Engineer: The surface our nanobody covers combines a hydrophobic patch, formed by strands and a helix, with loops rich in polar and charged residues. It belongs to a NUMOD4 domain-containing protein from Cytophagales.

The target sequence is: MAKKVSFMHLVDRVWDIQGFPNYFFGHDKQLYRFDSRGQVKINKRVVIGTTQGYVLKRKFYSLSQLRPLLRRSSSCEQPIIDHPADS

The starting binder is: QVQLVESGGGMVQPGGSLRLSCAASGFTLRDYLMSWVRRAPGKGPEWVSVISASRGVTSYADSVEGRFTISRDNAKNTLYLQMNSLKPEDTALYYCARDTARSPFSNRYYWGQGTQVTVSS

Predicted starting complex, target first:
Amino acid sequence: MAKKVSFMHLVDRVWDIQGFPNYFFGHDKQLYRFDSRGQVKINKRVVIGTTQGYVLKRKFYSLSQLRPLLRRSSSCEQPIIDHPADS
Amino acid sequence: QVQLVESGGGMVQPGGSLRLSCAASGFTLRDYLMSWVRRAPGKGPEWVSVISASRGVTSYADSVEGRFTISRDNAKNTLYLQMNSLKPEDTALYYCARDTARSPFSNRYYWGQGTQVTVSS
């Protein structure tokens, strides 16, 4: 009870992933998942060779494979303006 | 037209405190992910803290957690960073940043000019 409430106060859902309803990216840009007990757990980024990605449902997906599946969460839907001064 | 103006930097001794301010204009602060990012001498940009849109959930880099507090005043359209227990390693140019990244895989920011924080004895 207290652990679940505390965690929900620490993470805001910002991006959803099409086809993976139990996974989301938070405001801190980390990937989270719901485990079989309904608890939210961090899902660490993985590097295989020089390729970054994540394991979702026991399969590795690169950042390039995940990018077209990203959707803004409805609660955080805001205009996105790419800025050329990105560092 | 979007502007971010940082202020409140200065020179302070180790263990001291500073409060940085960032006046935003041309957009409503609470509608966007807002971050503080710092650039130390000879280093690339380092994310410091973020506050989420609407709900205002905060997160911090490990190096500043427990010492820094991000907050905002929506009525003044102003973002703050309260910095306590400052260390020489916190010396950097501090930027207020509106996160413009389309994905969690990149850090794309609209930046202010920055405000210098120098921690030395």
């Amino acid at each position: 009870m207290a652990k679940k409430v505390s965690f929900m106060h620490l993470v805001d859902r910002v991006w959803d992933i099409q086809g993976f309803p139990n996974y989301f990216f938070g405001h801190d840009k980390q990937l989270y998942r719901f485990d079989s007990r309904g608890q939210v757990k961090i899902n660490k980024r993985v590097v295989i060779g020089t390729t970054q990605g994540y394991v979702l449902k026991r399969k590795f997906y690169s950042l390039s494979q995940l990018r077209p599946l990203l959707r803004r969460s409805s609660s955080c839907e805001q205009p996105i303006i790419d800025h050329p001064a990105d560092s | 037209q979007v502007q971010l103006v940082e202020s409140g930097g200065g020179m302070v001794q180790p263990g001291g405190s500073l409060r940085l301010s960032c006046a935003a204009s041309g957009f409503t602060l609470r509608d966007y992910l807002m971050s503080w990012v710092r650039r130390a001498p000879g280093k690339g940009p380092e994310w410091v803290s973020v506050i989420s849109a609407s709900r205002g959930v905060t997160s911090y880099a490990d190096s500043v957690e427990g010492r820094f507090t991000i907050s905002r005043d929506n009525a003044k359209n102003t973002l703050y960073l309260q910095m306590n227990s400052l260390k020489p390693e916190d010396t950097a140019l501090y930027y207020c940043a509106r996160d413009t990244a389309r994905s969690p895989f990149s850090n794309r920011y609209y930046w202010g000019q920055g405000t210098q924080v120098t921690v030395s004895s």

Analyst: Every structure and effect we discuss is predicted, and none rests on a binding measurement. Numbering runs sequentially along each chain, without an antibody scheme. The binder's CDR2 loop lies against target Asp12 and His27, while CDR3 reaches target Lys29 and the hydrophobic patch around Phe25 and Leu70.

Engineer: In CDR3, Ser106 makes a backbone hydrogen bond to target Lys29. We are deciding what to keep, so should the S106E variant bind worse than the start?

Analyst: No, it is predicted to bind far better, and Glu106 is carried forward. It makes the same backbone bond, so the contacts don't explain the gain. A negative charge near target Lys29 may help.

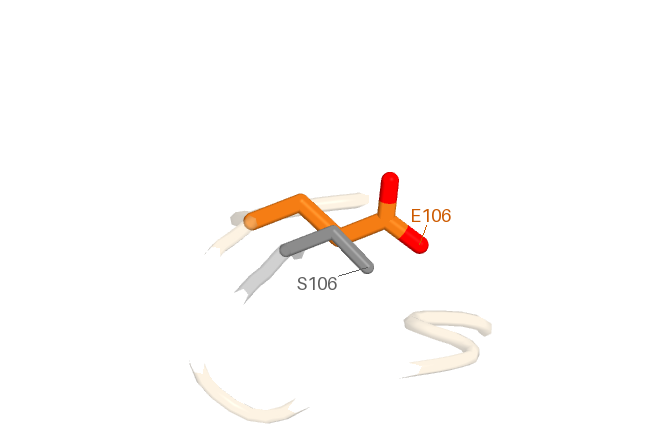
The S106E change, with the old side chain gray and the new one orange; target residues, blue in close-ups, are too distant to be drawn here. Dashes in these pictures mark polar contacts in a single prediction; only those that persist from model to model count as bonds in the text.

Engineer: Binder Arg30 in CDR1 has no lasting contact, while Val57 in CDR2 rests against target Leu10, Val11, Asp12 and His27. Does binding get worse or better with R30V and V57S together?

Analyst: Worse, the prediction says. Val30 also stays clear of the target. Ser57 hydrogen-bonds to target Asp12 and still meets His27, but loses Leu10 and Val11. That lost hydrophobic contact is a plausible cause, though neither change is isolated.

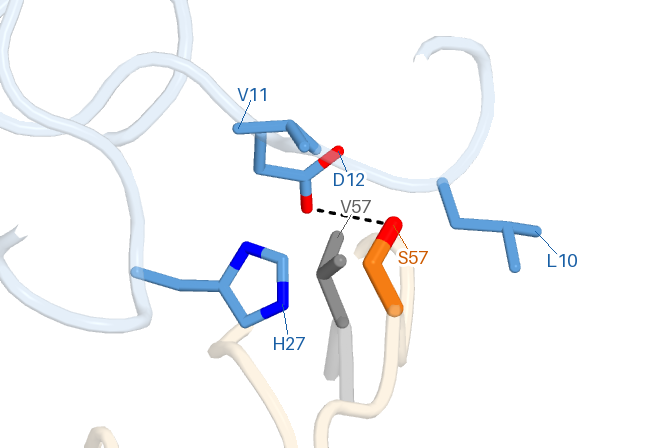
The V57S change beside target Leu10, Val11, Asp12 and His27.

Engineer: Ser54 in CDR2 only grazes target Gln78. Is the S54R variant a stronger binder than the best design so far?

Analyst: No, it is predicted to be equivalent, so serine stays. Arg54 forms a salt bridge with target Glu77, but the cost of ordering and desolvating a long side chain may offset it.

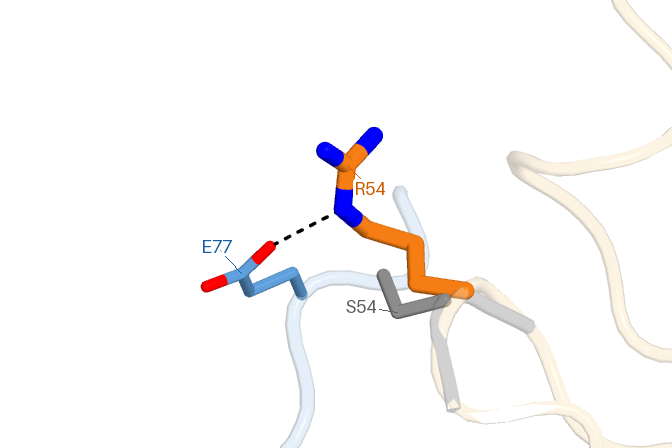
The S54R change with target Glu77, the old binder overlaid on the new pose.

Engineer: Ser52, also in CDR2, hydrogen-bonds to target Asp12 and sits against both it and His27. Should the S52N variant bind worse?

Analyst: Yes, it is expected to bind far worse. Asn52 keeps the bond to target Asp12 but loses His27, and binder Arg55 no longer lies closely against Asp12. The larger amide probably fits this tight space poorly.

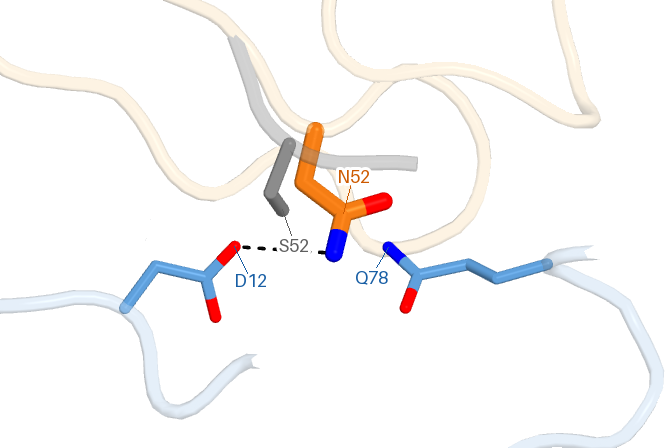
The S52N change with target Asp12 and Gln78, the old binder overlaid on the new pose.

Engineer: S52R replaces that same serine, and T58N replaces a CDR2 threonine that brushes target His27. Does the pair make binding worse or better?

Analyst: Far worse, as modelled. Arg52 forms a salt bridge with target Asp12 but loses His27, and Asn58 makes no stable contact. The binder shifts, its Arg55 losing target Asp12 and its Val57 losing target Leu10. Alongside S52N, this suggests that position 52 needs a small residue, although T58N may contribute.

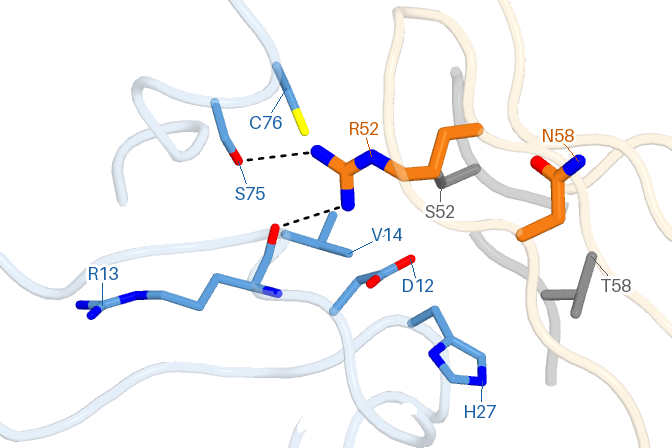
The S52R and T58N changes, with target residues including Asp12, Arg13, Val14 and His27.

Engineer: Ser59 in CDR2 hydrogen-bonds to target His27. Is the S59I variant stronger than the best design so far?

Analyst: No, it is predicted to be much weaker. Ile59 meets target Leu10 instead, and the binder moves. Its Tyr109 gains a hydrogen bond to target Lys29, but its Ser52 parts from target Asp12 and His27. The hydroxyl at 59 probably helps hold CDR2 in place.

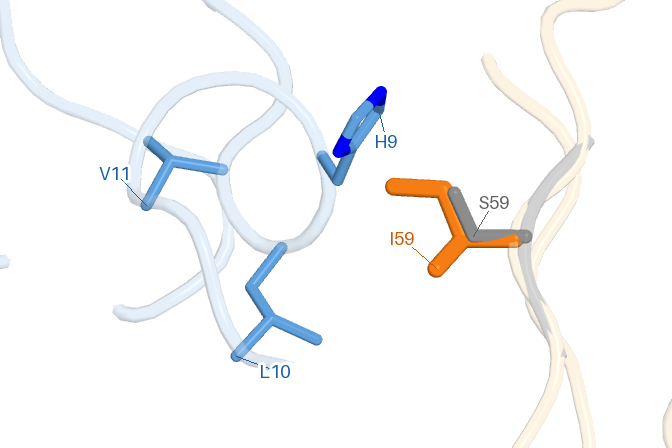
The S59I change with target His9, Leu10 and Val11, the old binder overlaid on the new pose.

Engineer: Thr100 in CDR3 has no consistent partner on the target. Should the T100E variant bind worse?

Analyst: No, it is expected to bind better, so Glu100 joins Glu106 in the best design so far. It lies against target Ile81, while binder Leu33 gains contact and a backbone hydrogen bond with target Gln78, and binder Arg108 bonds to target His83. The longer side chain seems to help engage the target's C-terminal loop.

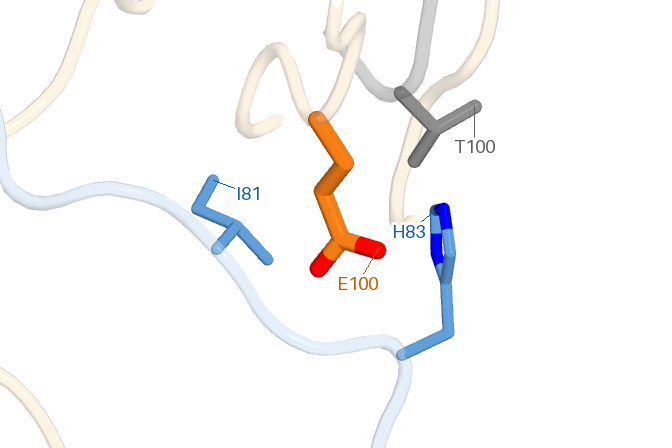
The T100E change beside target Ile81 and His83.

Engineer: Tyr32 in CDR1 rests on target Gln78, Pro79 and Ile81. Phe105 in CDR3 nestles among target Phe25, Leu63, Leu66, Arg67 and Leu70. Is binding worse or better with Y32H and F105L?

Analyst: Worse, by prediction. His32 holds no steady contact, and Leu105 no longer reaches target Leu66. The binder shifts, bringing its Val50 against target Asp28, while its Leu33 and Glu100 lose target Gln78 and Ile81. Either smaller side chain could be responsible.

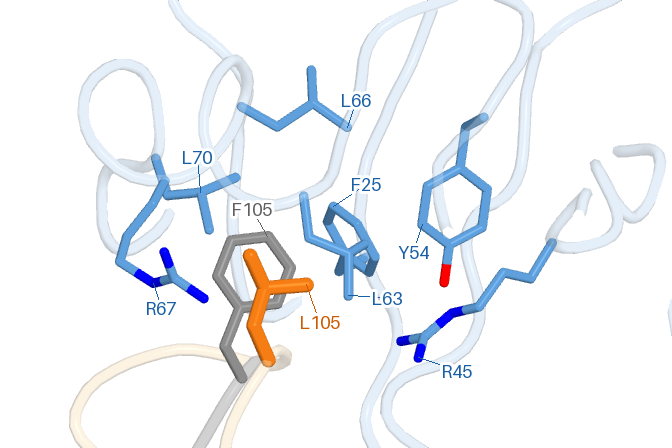
The F105L change among target residues including Phe25, Leu63, Leu66, Arg67 and Leu70.

Engineer: F105Q replaces only that phenylalanine on the hydrophobic patch. Is this variant a stronger binder?

Analyst: No, it is computed to be far weaker, and the binder cannot be placed reliably, so there are no new contacts to describe. A polar amide is probably a poor substitute for an aromatic ring among these largely nonpolar side chains.

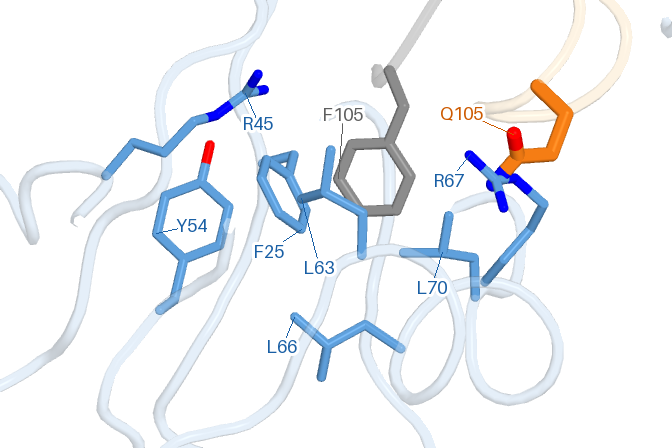
The F105Q variant overlaid on the earlier design's pose, with target residues including Phe25, Leu63, Leu66 and Leu70.

Engineer: In the best design so far, binder Ser54 now hydrogen-bonds to target Glu77, and Ser103 in CDR3 lightly touches target Trp15 and Leu70. Should S54R with S103T bind worse?

Analyst: No, it is predicted to bind better, and both changes are kept. Arg54 forms a salt bridge with target Glu77, Thr103 settles against target Arg67 and Leu70, and binder Ala101 gains a backbone hydrogen bond to target Arg72. Threonine's extra methyl may fill out the edge of the patch. S54R alone was neutral, but that was without Glu100, so the credit stays with the pair.

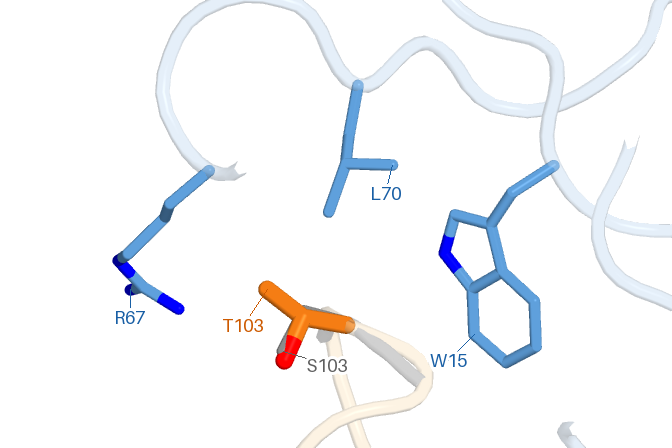
The S103T change beside target Trp15, Arg67 and Leu70.

Engineer: Pro104 in CDR3 sits among target Trp15, Phe25, Lys29 and Leu70. Does binding get worse or better with P104F?

Analyst: Far worse in the prediction, with no dependable bound arrangement. Being hydrophobic is apparently not enough. Phenylalanine may be too large, and it lacks the ring closure by which proline restrains the backbone.

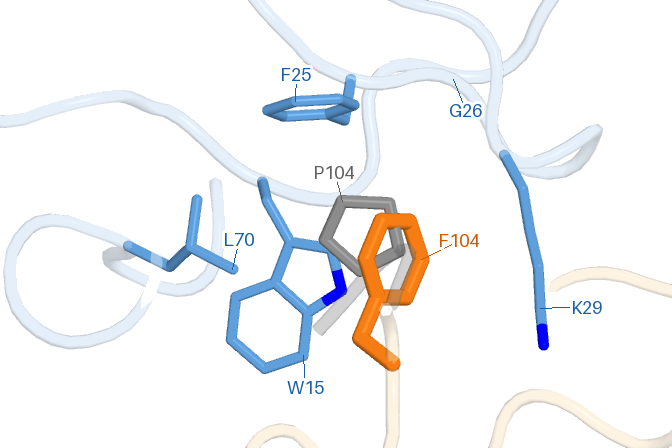
The P104F change with target Trp15, Phe25, Gly26, Lys29 and Leu70.

Engineer: Arg55 in CDR2 forms a salt bridge with target Asp12, and binder Thr103 contacts target Arg67 and Leu70. Is a variant with R55S and T103G stronger?

Analyst: No, it is modelled as much weaker. Ser55 scarcely reaches target Asp12, Gly103 only skims target Trp15 and Lys29, and binder Ala101 loses its bond to target Arg72. The missing salt bridge, reduced packing and a more flexible CDR3 could each contribute.

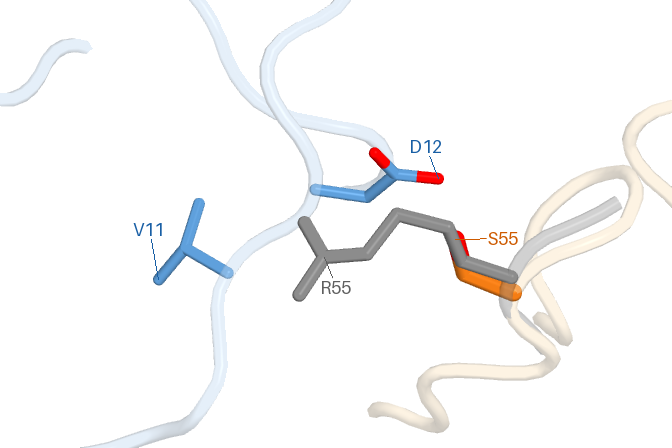
The R55S change beside target Val11 and Asp12.

Engineer: S59H puts histidine in place of the binder serine that bonds to target His27. Should this variant bind worse than the best design so far?

Analyst: Yes, predicted binding is far worse. His59 leans on target Asp28 and gives up the bond to His27. Isoleucine loses that bond too, suggesting that the position needs a side chain that is both short and polar.

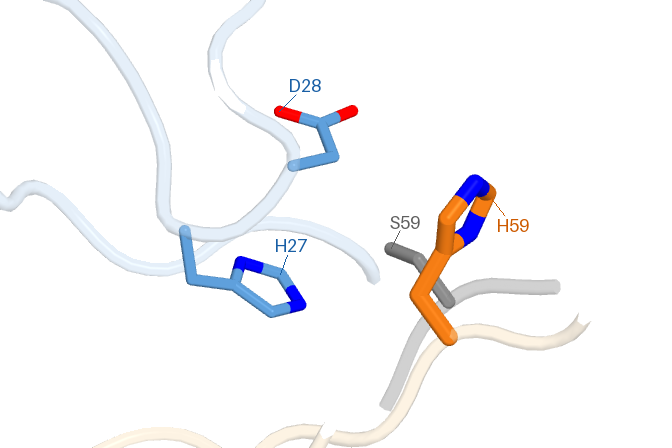
The S59H change beside target His27 and Asp28.

Engineer: P104D replaces the binder proline lying against target Trp15, Phe25, Lys29 and Leu70. Is binding worse or better?

Analyst: Far worse, as computed, and no trustworthy pose emerges. Despite target Lys29 nearby, burying a carboxylate among nonpolar residues is probably costly. With phenylalanine also faring badly, proline's compact, rigid shape seems to matter.

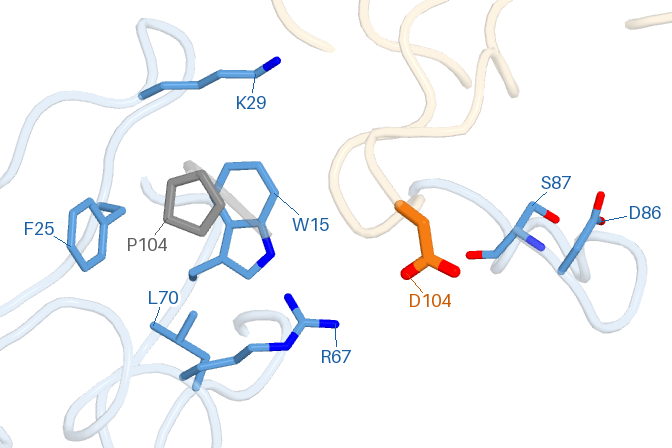
The P104D variant overlaid on the earlier design's pose, with target residues including Trp15, Phe25, Lys29 and Leu70.

Engineer: Ala101 in CDR3 has its backbone hydrogen bond to target Arg72. Is the A101F variant a stronger binder?

Analyst: No, it is expected to be far weaker. Phe101 presses against target Val14, Trp15 and Lys29, but the bond to Arg72 disappears, as does the backbone bond from binder Arg102 to target Trp15. The bulky ring probably gains its contacts by displacing the loop's backbone.

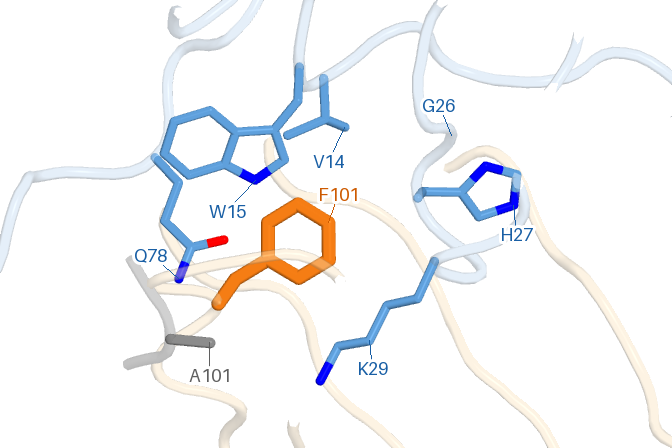
The A101F change with target residues including Val14, Trp15 and Lys29.

Engineer: Arg98, at the base of CDR3, makes only glancing contact with target Ile81. Should the R98Y variant bind worse?

Analyst: Yes, far worse according to the prediction. Binder Tyr98, Val2 and Phe27 gather around target Ile81, and binder Tyr32 bonds to the backbone of target Pro79. However, binder Glu100 loses target Ile81, Ala101 loses target Arg72, and Arg102 loses its salt bridge to target Asp82. Arg98 may support the CDR3 shape that those contacts need.

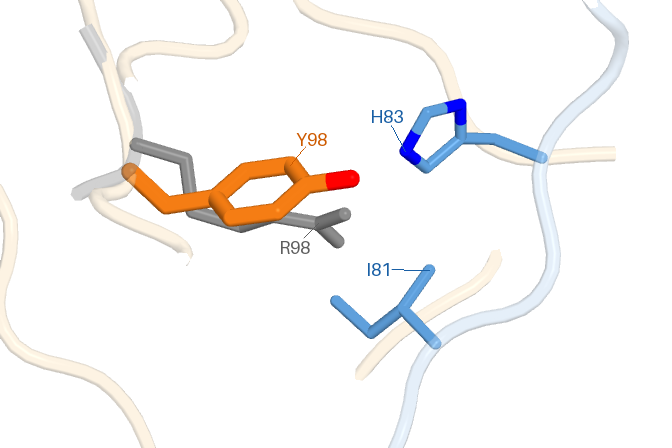
The R98Y change beside target Ile81 and His83.

Engineer: Which design is best overall?

Analyst: The one carrying S54R, T100E, S103T and S106E. It is predicted to bind far better than the start, with a confidently modelled interface.

Its sequence is: QVQLVESGGGMVQPGGSLRLSCAASGFTLRDYLMSWVRRAPGKGPEWVSVISARRGVTSYADSVEGRFTISRDNAKNTLYLQMNSLKPEDTALYYCARDEARTPFENRYYWGQGTQVTVSS

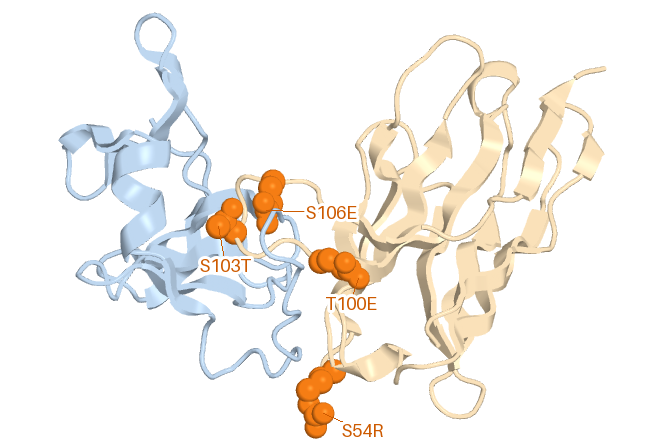
The whole final complex, with the target pale blue, the binder pale orange and the side chains that differ from the start as orange spheres.

Engineer: What does this target want from a binder?

Analyst: On the hydrophobic patch, the predictions favor a compact Pro104 and an aromatic Phe105 in CDR3. Around them they favor a small Ala101, Arg98 at the loop's base, Glu106 near target Lys29, and Glu100 reaching target Ile81 and His83. Thr103 and Arg54 are favored as a pair.

In CDR2, they favor small hydroxyl side chains, Ser52 and Ser59, against target Asp12 and His27. The binder's charged Arg55, nonpolar Val57 and, in CDR1, aromatic Tyr32 also look worth keeping, though each is judged only from a paired change.

They argue against extra bulk at binder positions 52, 59 and 101, a polar side chain at 105, and replacing the proline at 104. Added contacts are no guarantee of better predicted binding when they displace existing hydrogen bonds and salt bridges.